Client: A tryptophan in one of the target's loops, followed directly by a proline, is the feature of this site that stands out. The target is a Nudix hydrolase domain-containing protein from the Microgenomates group, and the binder is a nanobody.
Target sequence: MHDTKKVAVCVIFDDFGRILLQRPSDLKNFGEYQMAWYPPTGHVKEGETIEQALVREAYEELNIIIKPVELISEWEQDVPGEIAYWWKCRIIGGEIMDGEEIGEHRYFTLDEAKKIKMWPAEKKFFQKFFWKKTE
Starting nanobody: EVQLAESGGGLVEPGGSLRLSCAASGRTFSELFMGWGRQAPGKQRELVATISVNGNTDYVDSVKGRFTISRDNAKNTVYLQMNSLKPEDTAVYYCNAFRPTGYKLTLASWGQGTQVTVSS

Folding the sequences together gives this model.
């Protein structure tokens, strides 16, 4: 029996309110097609808590040690059968480096994040939790 | 694993139309982002269109308004409708499958390709 696949999503803000996002750099060779930016993330493994998955993914992908702080929200994905758990996290060690999956990481202000490509479900999350409605 | 088989290529005059089909095998088609790429002679492969699990589409500027990607999850098939074809669209066209893990996409498969030739 296959349960709903859980996805851990690691939200990290620096001291200037910028959010850490990444994208796979090995896909940059698709010509002018641009891949979406996303927070550090991955599937929660069998027998693993969401918090354990957050810590593991941050280490594997970015060589950082994080402390999960609090759940912001569970959230639907664009993939049927998946549900994301968006967690506020804090870096407590390590030095950010791209991991074994070739990638790119960058801190974005929330205004800059409005201008980059994101997945639809991710963009809706930002609209609800990070981007204030302005007049 | 997912296996992909393209069809529908051929020779067409400039301004003409073709519809490519890609049959996917495997029970996970509905979980995959799908795309079409192409490789012209002497050029690098490029991705030209993608479609998400939920049917959201994206295109490179060079094909916007002329190409339409669509999918039929009941038939495990993705399509590329190509209109207003130009000689520069001549290439081998490849169906692509991407496996999402969270929000990251990993290339899972390329098909064998189908030739599209637009002869001036």
């Amino acid at each position: 029996m296959h349960d709903t696949k859980k996805v851990a999503v690691c939200v990290i803000f620096d001291d200037f309110g910028r959010i850490l996002l990444q994208r796979p750099s090995d896909l940059k060779n698709f010509g002018e097609y641009q891949m979406a930016w996303y927070p550090p993330t991955g599937h929660v493994k069998e027998g693993e808590t969401i918090e354990q998955a957050l810590v593991r993914e941050a280490y594997e992908e970015l060589n950082i040690i994080i402390k999960p702080v609090e759940l912001i929200s569970e959230w639907e994905q664009d993939v049927p059968g998946e549900i994301a758990y968006w967690w506020k996290c804090r870096i407590i060690g390590g030095e950010i480096m791209d991991g074994e999956e070739i990638g790119e990481h960058r801190y974005f202000t929330l205004d800059e994040a409005k201008k980059i490509k994101m997945w639809p479900a991710e963009k809706k999350f930002f609209q609800k939790f990070f981007w204030k409605k302005t007049e | 694993e997912v296996q992909l088989a393209e069809s529908g290529g051929g020779l067409v005059e400039p301004g003409g139309s073709l519809r490519l089909s890609c049959a996917a095998s495997g029970r996970t088609f509905s979980e995959l982002f799908m795309g079409w790429g192409r490789q012209a002679p002497g050029k690098q492969r490029e991705l030209v269109a993608t479609i998400s699990v939920n049917g959201n589409t994206d295109y490179v500027d060079s094909v916007k308004g002329r190409f339409t990607i669509s999918r039929d999850n009941a038939k495990n098939t993705v399509y590329l409708q190509m209109n207003s074809l130009k000689p520069e669209d001549t290439a081998v066209y490849y169906c692509n499958a991407f496996r999402p893990t969270g929000y990251k996409l990993t290339l899972a498969s390329w098909g064998q390709g189908t030739q599209v030739t637009v002869s001036s």
What surrounds that tryptophan, and how far can the answers be trusted?

Consultant: It is Trp119, counting sequentially along each chain rather than by an antibody scheme. Nearby are the target's Val9, Tyr38, Val79, Trp86 and Pro120, with Phe30 and Tyr33 also in the site. Charges are scattered among them: Asp78, Glu82, Lys117, Glu122. The structures are computed, and every effect on binding comes from a predictive model, not a laboratory measurement. Whether any of these nanobodies really binds is unknown.

Client: Take the candidate N56D + P100L + T101S + Y103F. Would it be predicted to outcompete the working design, for now the starting nanobody?

Consultant: Asn56, in CDR2, rests on the target's Pro120. The others are in CDR3: Pro100 touches Val79, Thr101 touches His43, and Tyr103 sits among Val9, Tyr38, Gln77, Trp86, Trp119 and Glu122, with hydrogen bonds to Gln77 and Trp86. Yes, plausibly it would, so all four changes carry forward. In the model, Asp56 keeps Pro120, Leu100 adds Trp119, and Ser101 only grazes His43 and Glu82. Phe103 gives up those two hydrogen bonds but gains Val7 and Thr41. An inference is that extra nonpolar contact suits this pocket, though the four changes can't be separated.

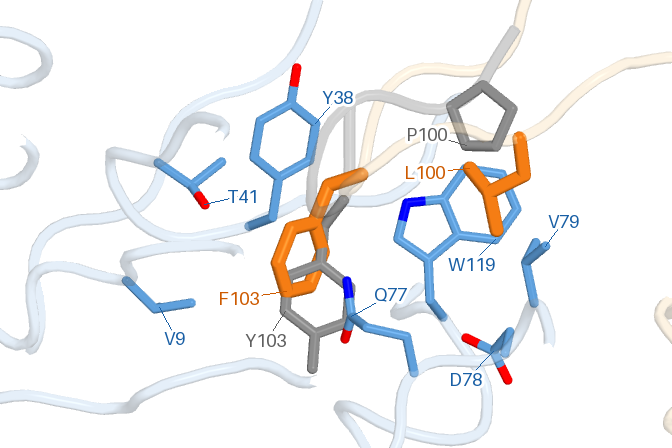
Y103F and P100L beside target residues Val9, Tyr38, Thr41, Gln77, Asp78, Val79 and Trp119, with old side chains gray, new ones orange and the target's residues blue. These views use one predicted model apiece and draw its polar contacts as dashes; the text follows the consensus of the predictions, so the two can differ.

Client: Is L100M + K104I predicted to leave the target more firmly bound than the working design does?

Consultant: Both positions are in CDR3. Leu100 touches the target's Val79 and Trp119, while Lys104 forms salt bridges with its Glu61 and Glu101. Yes, more firmly, by prediction, and both changes carry forward. Met100 keeps its two contacts, and Ile104 exchanges the charge pairs for packing against Tyr38. Perhaps nonpolar contact with that ring is worth more here than the salt bridges, but the changes are only seen together.

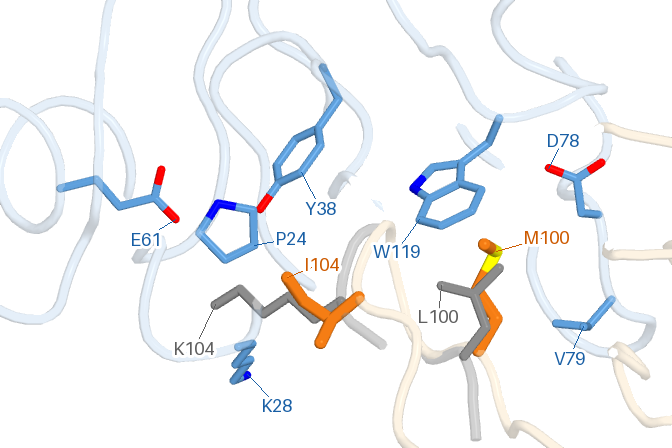
L100M and K104I beside target residues Pro24, Lys28, Tyr38, Glu61, Asp78, Val79 and Trp119.

Client: What is the predicted effect of D58I + G102I on complex formation?

Consultant: Asp58, in CDR2, forms a salt bridge with the target's Lys117. Gly102, in CDR3, makes backbone hydrogen bonds to Gln77 and Glu82. Complex formation is predicted to be strongly disfavoured, so the working design stands. The model can't settle where either isoleucine goes, so there are no new contacts to read. Isoleucine can't pair with a lysine's charge, and it is far bulkier than glycine. Either fact could contribute, and the share of each is unresolved.

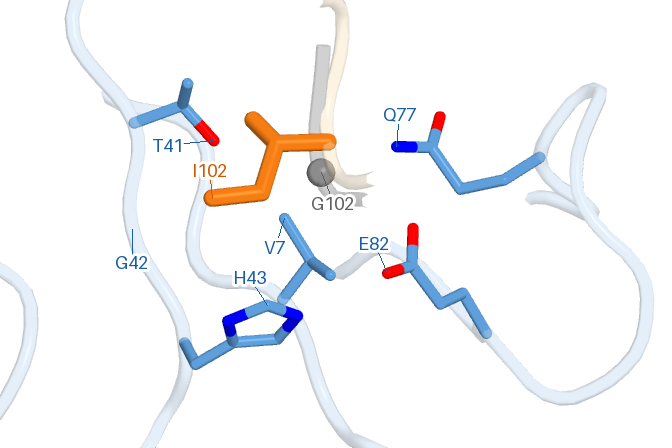
G102I beside target residues Val7, Thr41, Gly42, His43, Gln77 and Glu82.

Client: Would the F103I + L105Y candidate be expected to outcompete the working design?

Consultant: Phe103 packs against the target's Val9, Tyr38, Thr41, Gln77, Trp86, Trp119 and Glu122, and its backbone hydrogen-bonds to Trp119. Leu105, also in CDR3, lies on Trp119. No, plausibly it would lose, and neither change is kept. Ile103 holds on to only Val9, Thr41 and Trp86. Tyr105 gains a hydrogen bond to Asp78 and a contact with Pro120, yet the whole nanobody shifts and Asp58 loses its salt bridge to Lys117. Isoleucine is smaller than phenylalanine and has no ring, so it probably fills the pocket less well, but Tyr105 may share the blame.

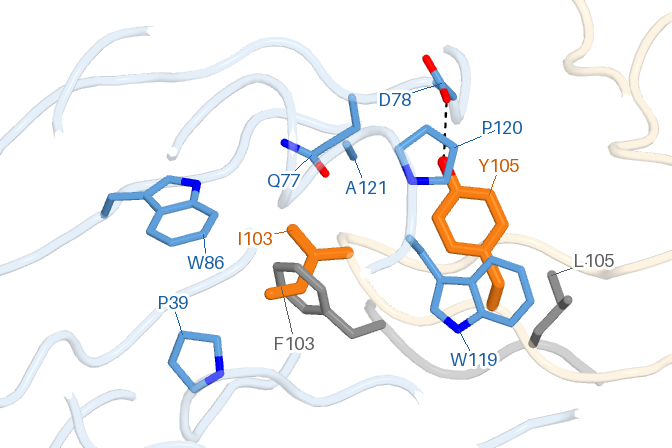
F103I and L105Y beside target residues Pro39, Gln77, Asp78, Trp86, Trp119, Pro120 and Ala121.

Client: And F33P + S101F + F103M + I104E: is it predicted to hold the target more firmly than the working design does?

Consultant: Phe33, in CDR1, covers the target's Asp78, Val79, Trp119 and Pro120. In CDR3, Ser101 grazes His43 and Glu82, Phe103 fills the pocket just described, and Ile104 packs against Tyr38. No, far less firmly, by prediction, and the working design is unchanged. None of the four new side chains gets a dependable position. The candidate removes two well-packed aromatic rings and puts a negative charge where a nonpolar side chain met Tyr38. Those are likely costs, but no single change can be singled out.

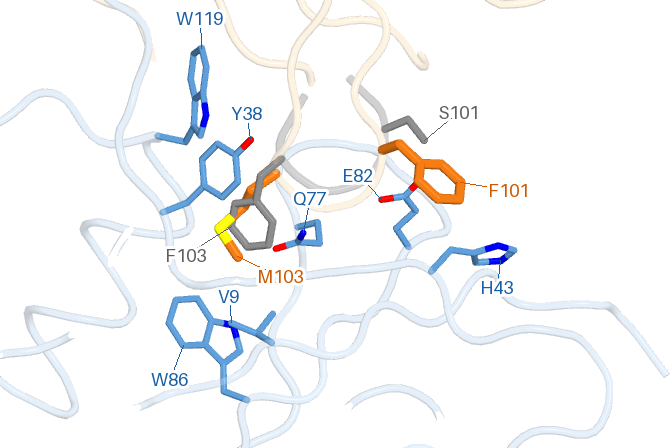
F103M and S101F beside target residues Val9, Tyr38, His43, Gln77, Glu82, Trp86 and Trp119.

Client: What is V53P predicted to do to complex formation?

Consultant: Val53, in CDR2, packs against the target's Val79. Complex formation is predicted to be favoured, and Pro53 joins the working design. It keeps Val79 and adds Asp78, while Ile104 picks up Pro24. The new contacts are few. Proline's stiffness may also steady the loop, though that is only an inference.

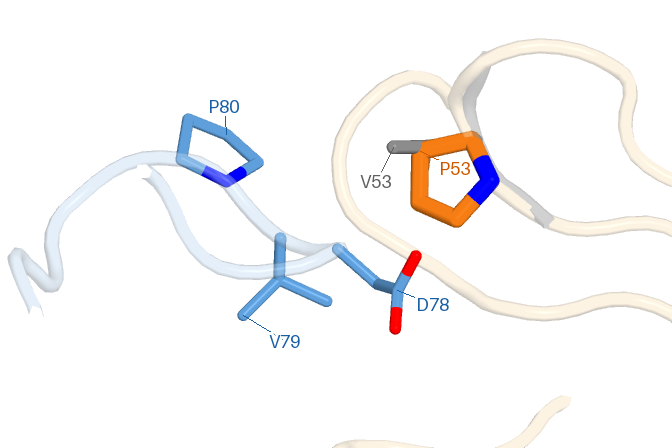
V53P beside target residues Asp78, Val79 and Pro80.

Client: Would the E31D variant be expected to outcompete the working design?

Consultant: Glu31, in CDR1, packs against the target's Pro80. Plausibly not; the two look evenly matched, and the working design keeps Glu31. Asp31 still meets Pro80, while Thr50, Asp58 and Val60 gain contacts with Tyr33 that bring no predicted advantage. The charge is the same and the side chain only slightly shorter, which probably explains the small effect.

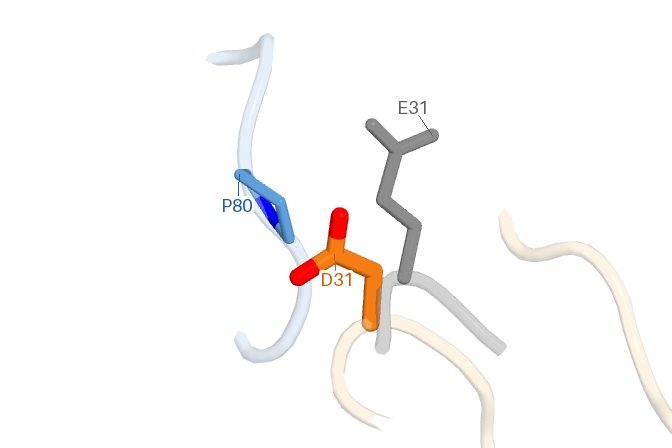
E31D beside target residue Pro80.

Client: Is F33L predicted to leave the target more firmly bound than the working design does?

Consultant: Phe33 lies against the target's Asp78, Val79 and Pro120 here. No, far less firmly, by prediction, so Phe33 stays. Leu33 touches only Trp119. Around it, Glu31 loses Pro80 and Pro53 loses Asp78, and new contacts with Glu32 and Tyr33 don't make up for it. This is a single change, so the predicted loss belongs to it. Leucine is smaller and lacks the flat ring, so it likely covers less of this surface.

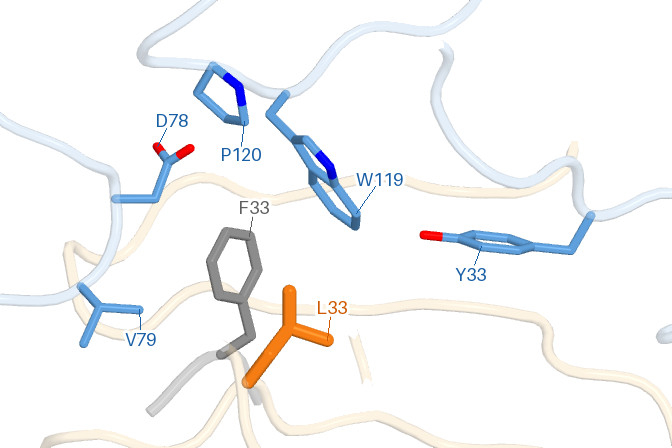
F33L beside target residues Tyr33, Asp78, Val79, Trp119 and Pro120.

Client: What is the predicted effect of N54G on complex formation?

Consultant: Asn54, in CDR2, only brushes the target's Asp78. Complex formation is predicted to be favoured, and Gly54 is carried forward. Glycine itself makes no lasting contact. Thr50 gains a hydrogen bond to Tyr33 and Val60 packs there, but Pro53 loses Asp78 and Val79. These mixed contacts don't clearly explain the gain; they suggest only that the asparagine side chain was doing little.

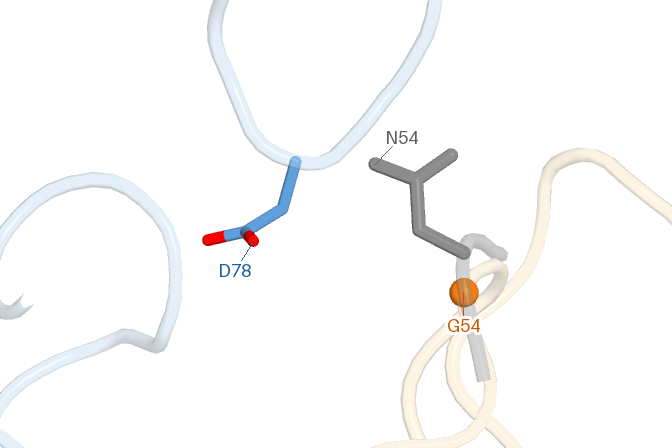
N54G beside target residue Asp78.

Client: Would F103N be expected to outcompete the working design?

Consultant: Phe103 still fills the pocket formed by the target's Val9, Tyr38, Thr41, Gln77, Trp86, Trp119 and Glu122. No, plausibly it would lose, and by a wide margin; Phe103 stays. Asn103 keeps Tyr38, Trp119 and the backbone hydrogen bond to Trp119, but loses the rest. A small, polar side chain is probably a poor filling for a pocket lined largely with nonpolar and aromatic groups.

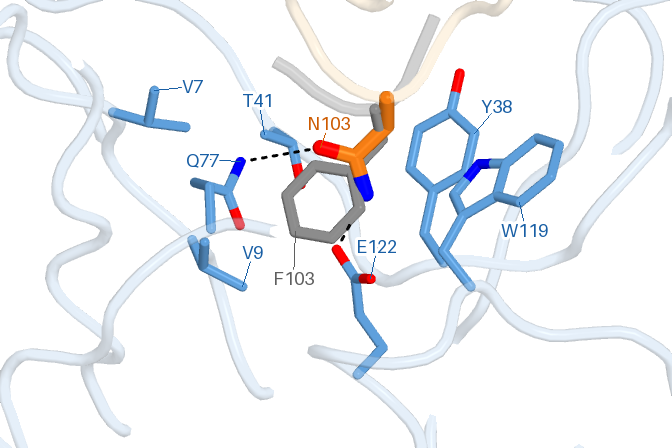
F103N beside target residues Val7, Val9, Tyr38, Thr41, Gln77, Trp119 and Glu122.

Client: Is the target predicted to be held more firmly with F98M + M100L?

Consultant: Both are CDR3 positions. Phe98 packs against the target's Phe30, and Met100 against Val79 and Trp119. No, less firmly, by prediction, and both original residues remain. Met98 has no steady contact, and Leu100 keeps only Trp119. New backbone hydrogen bonds from Asp61 and Ser62 to Glu32 don't compensate. Losing the ring against Phe30 is a likely cost, but the two changes aren't separated.

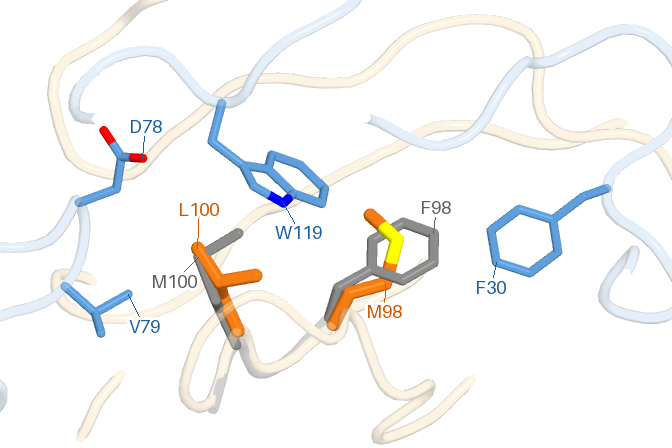
M100L and F98M beside target residues Phe30, Asp78, Val79 and Trp119.

Client: How is F33K predicted to affect complex formation?

Consultant: Phe33 now covers the target's Asp78, Val79, Trp119 and Pro120. Complex formation is predicted to be strongly disfavoured, and Phe33 stays. The model finds no reliable position for Lys33. Its charge is probably ill suited to the nonpolar surface the ring covers, even with Asp78 close by.

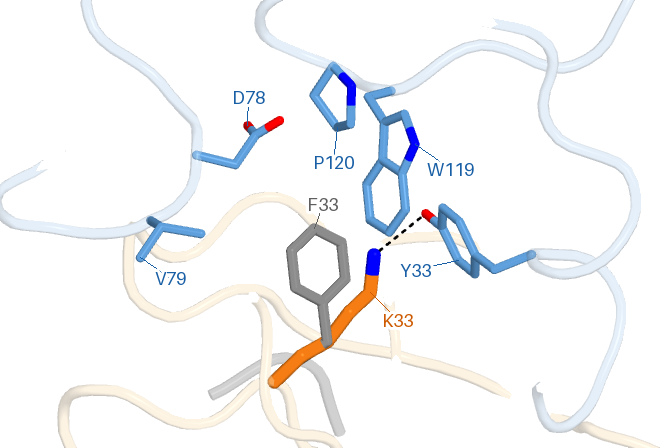
F33K beside target residues Tyr33, Asp78, Val79, Trp119 and Pro120.

Client: Would F103W be expected to outcompete the working design?

Consultant: The side chain replaced is again Phe103, in its pocket around the target's Trp86 and Trp119. No, plausibly it would lose, so phenylalanine stays. Trp103 keeps every contact and adds Pro39, and Ser101 gains a hydrogen bond to His43. However, Gly102 loses its backbone hydrogen bond to Gln77. The larger ring may crowd its neighbours; more contact isn't automatically better.

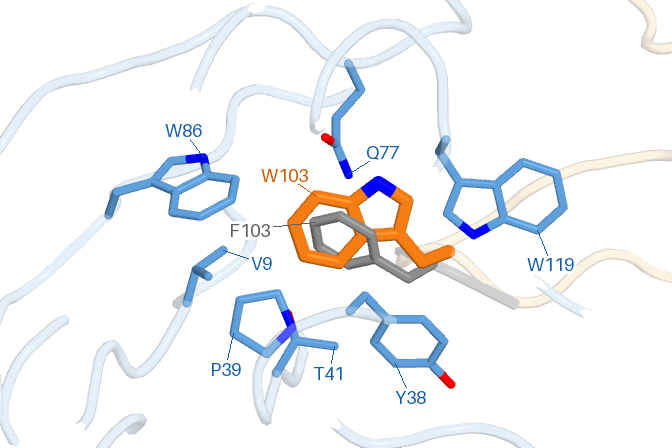
F103W beside target residues Val9, Tyr38, Pro39, Thr41, Gln77, Trp86 and Trp119.

Client: Is S52E + S101H predicted to hold the target more firmly than the working design does?

Consultant: Ser52, in CDR2, just reaches the target's Pro120, and Ser101 grazes His43 and Glu82. No, far less firmly, by prediction; both serines stay. Glu52 packs on Pro120 but sits near Asp78, which is also negative. His101 packs on His43 and hydrogen-bonds to Glu82. Meanwhile Glu31 loses Pro80 and Phe33 loses Val79. Repulsion between Glu52 and Asp78 is a plausible cause, but this pair alone can't show it.

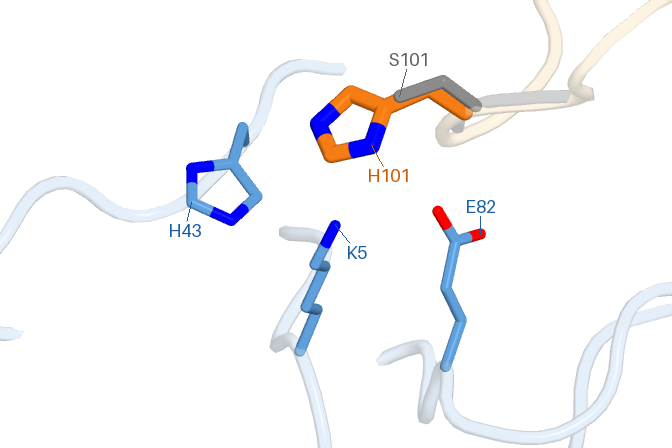
S101H beside target residues Lys5, His43 and Glu82.

Client: And S52E on its own: what is it predicted to do to complex formation?

Consultant: Ser52 has the same slight contact with the target's Pro120. Complex formation is predicted to be strongly disfavoured, and Ser52 stays. Glu52 again packs on Pro120 with its charge close to Asp78. So this change is enough for a large predicted loss by itself, consistent with like charges repelling. The effect of His101 remains unknown.

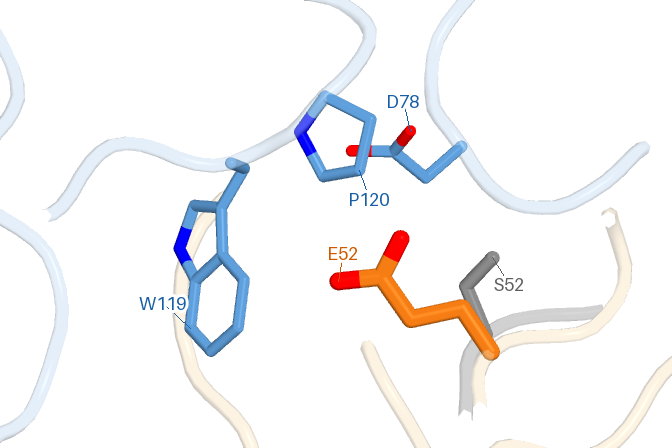
S52E beside target residues Asp78, Trp119 and Pro120.

Client: Which design is best overall?

Consultant: The working design as it stood after N54G. Relative to the start it carries V53P + N54G + N56D + P100M + T101S + Y103F + K104I, and it is predicted to bind far better.
Final nanobody: EVQLAESGGGLVEPGGSLRLSCAASGRTFSELFMGWGRQAPGKQRELVATISPGGDTDYVDSVKGRFTISRDNAKNTVYLQMNSLKPEDTAVYYCNAFRMSGFILTLASWGQGTQVTVSS

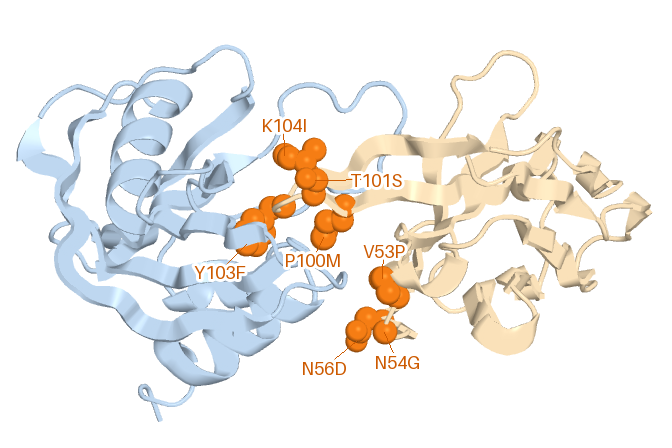
The whole final complex, with the target pale blue, the nanobody pale orange and the side chains that differ from the start as orange spheres.

Client: What, then, does this target want from a binder?

Consultant: The predictions favor an aromatic anchor at binder position 103, in the pocket around the target's Trp86 and Trp119. Phenylalanine fares best of those tried: asparagine, small and polar, loses by a wide margin, tryptophan does worse despite more contacts, and isoleucine and methionine appear only in losing combinations. Position 33 also favors phenylalanine, over Asp78, Val79, Trp119 and Pro120; leucine and lysine each carry a large predicted cost.

Around these, the predictions favor nonpolar side chains at 100, facing Val79 and Trp119, and at 104, facing Tyr38. Phe98 against Phe30 looks worth keeping, as do Asp58 opposite Lys117 and the small Gly102, though the evidence for these comes from paired changes. In CDR2, proline at 53 and glycine at 54 are each favored on their own, while position 31 tolerates either acid. The clearest thing to avoid is a negative charge at 52, close to the target's Asp78.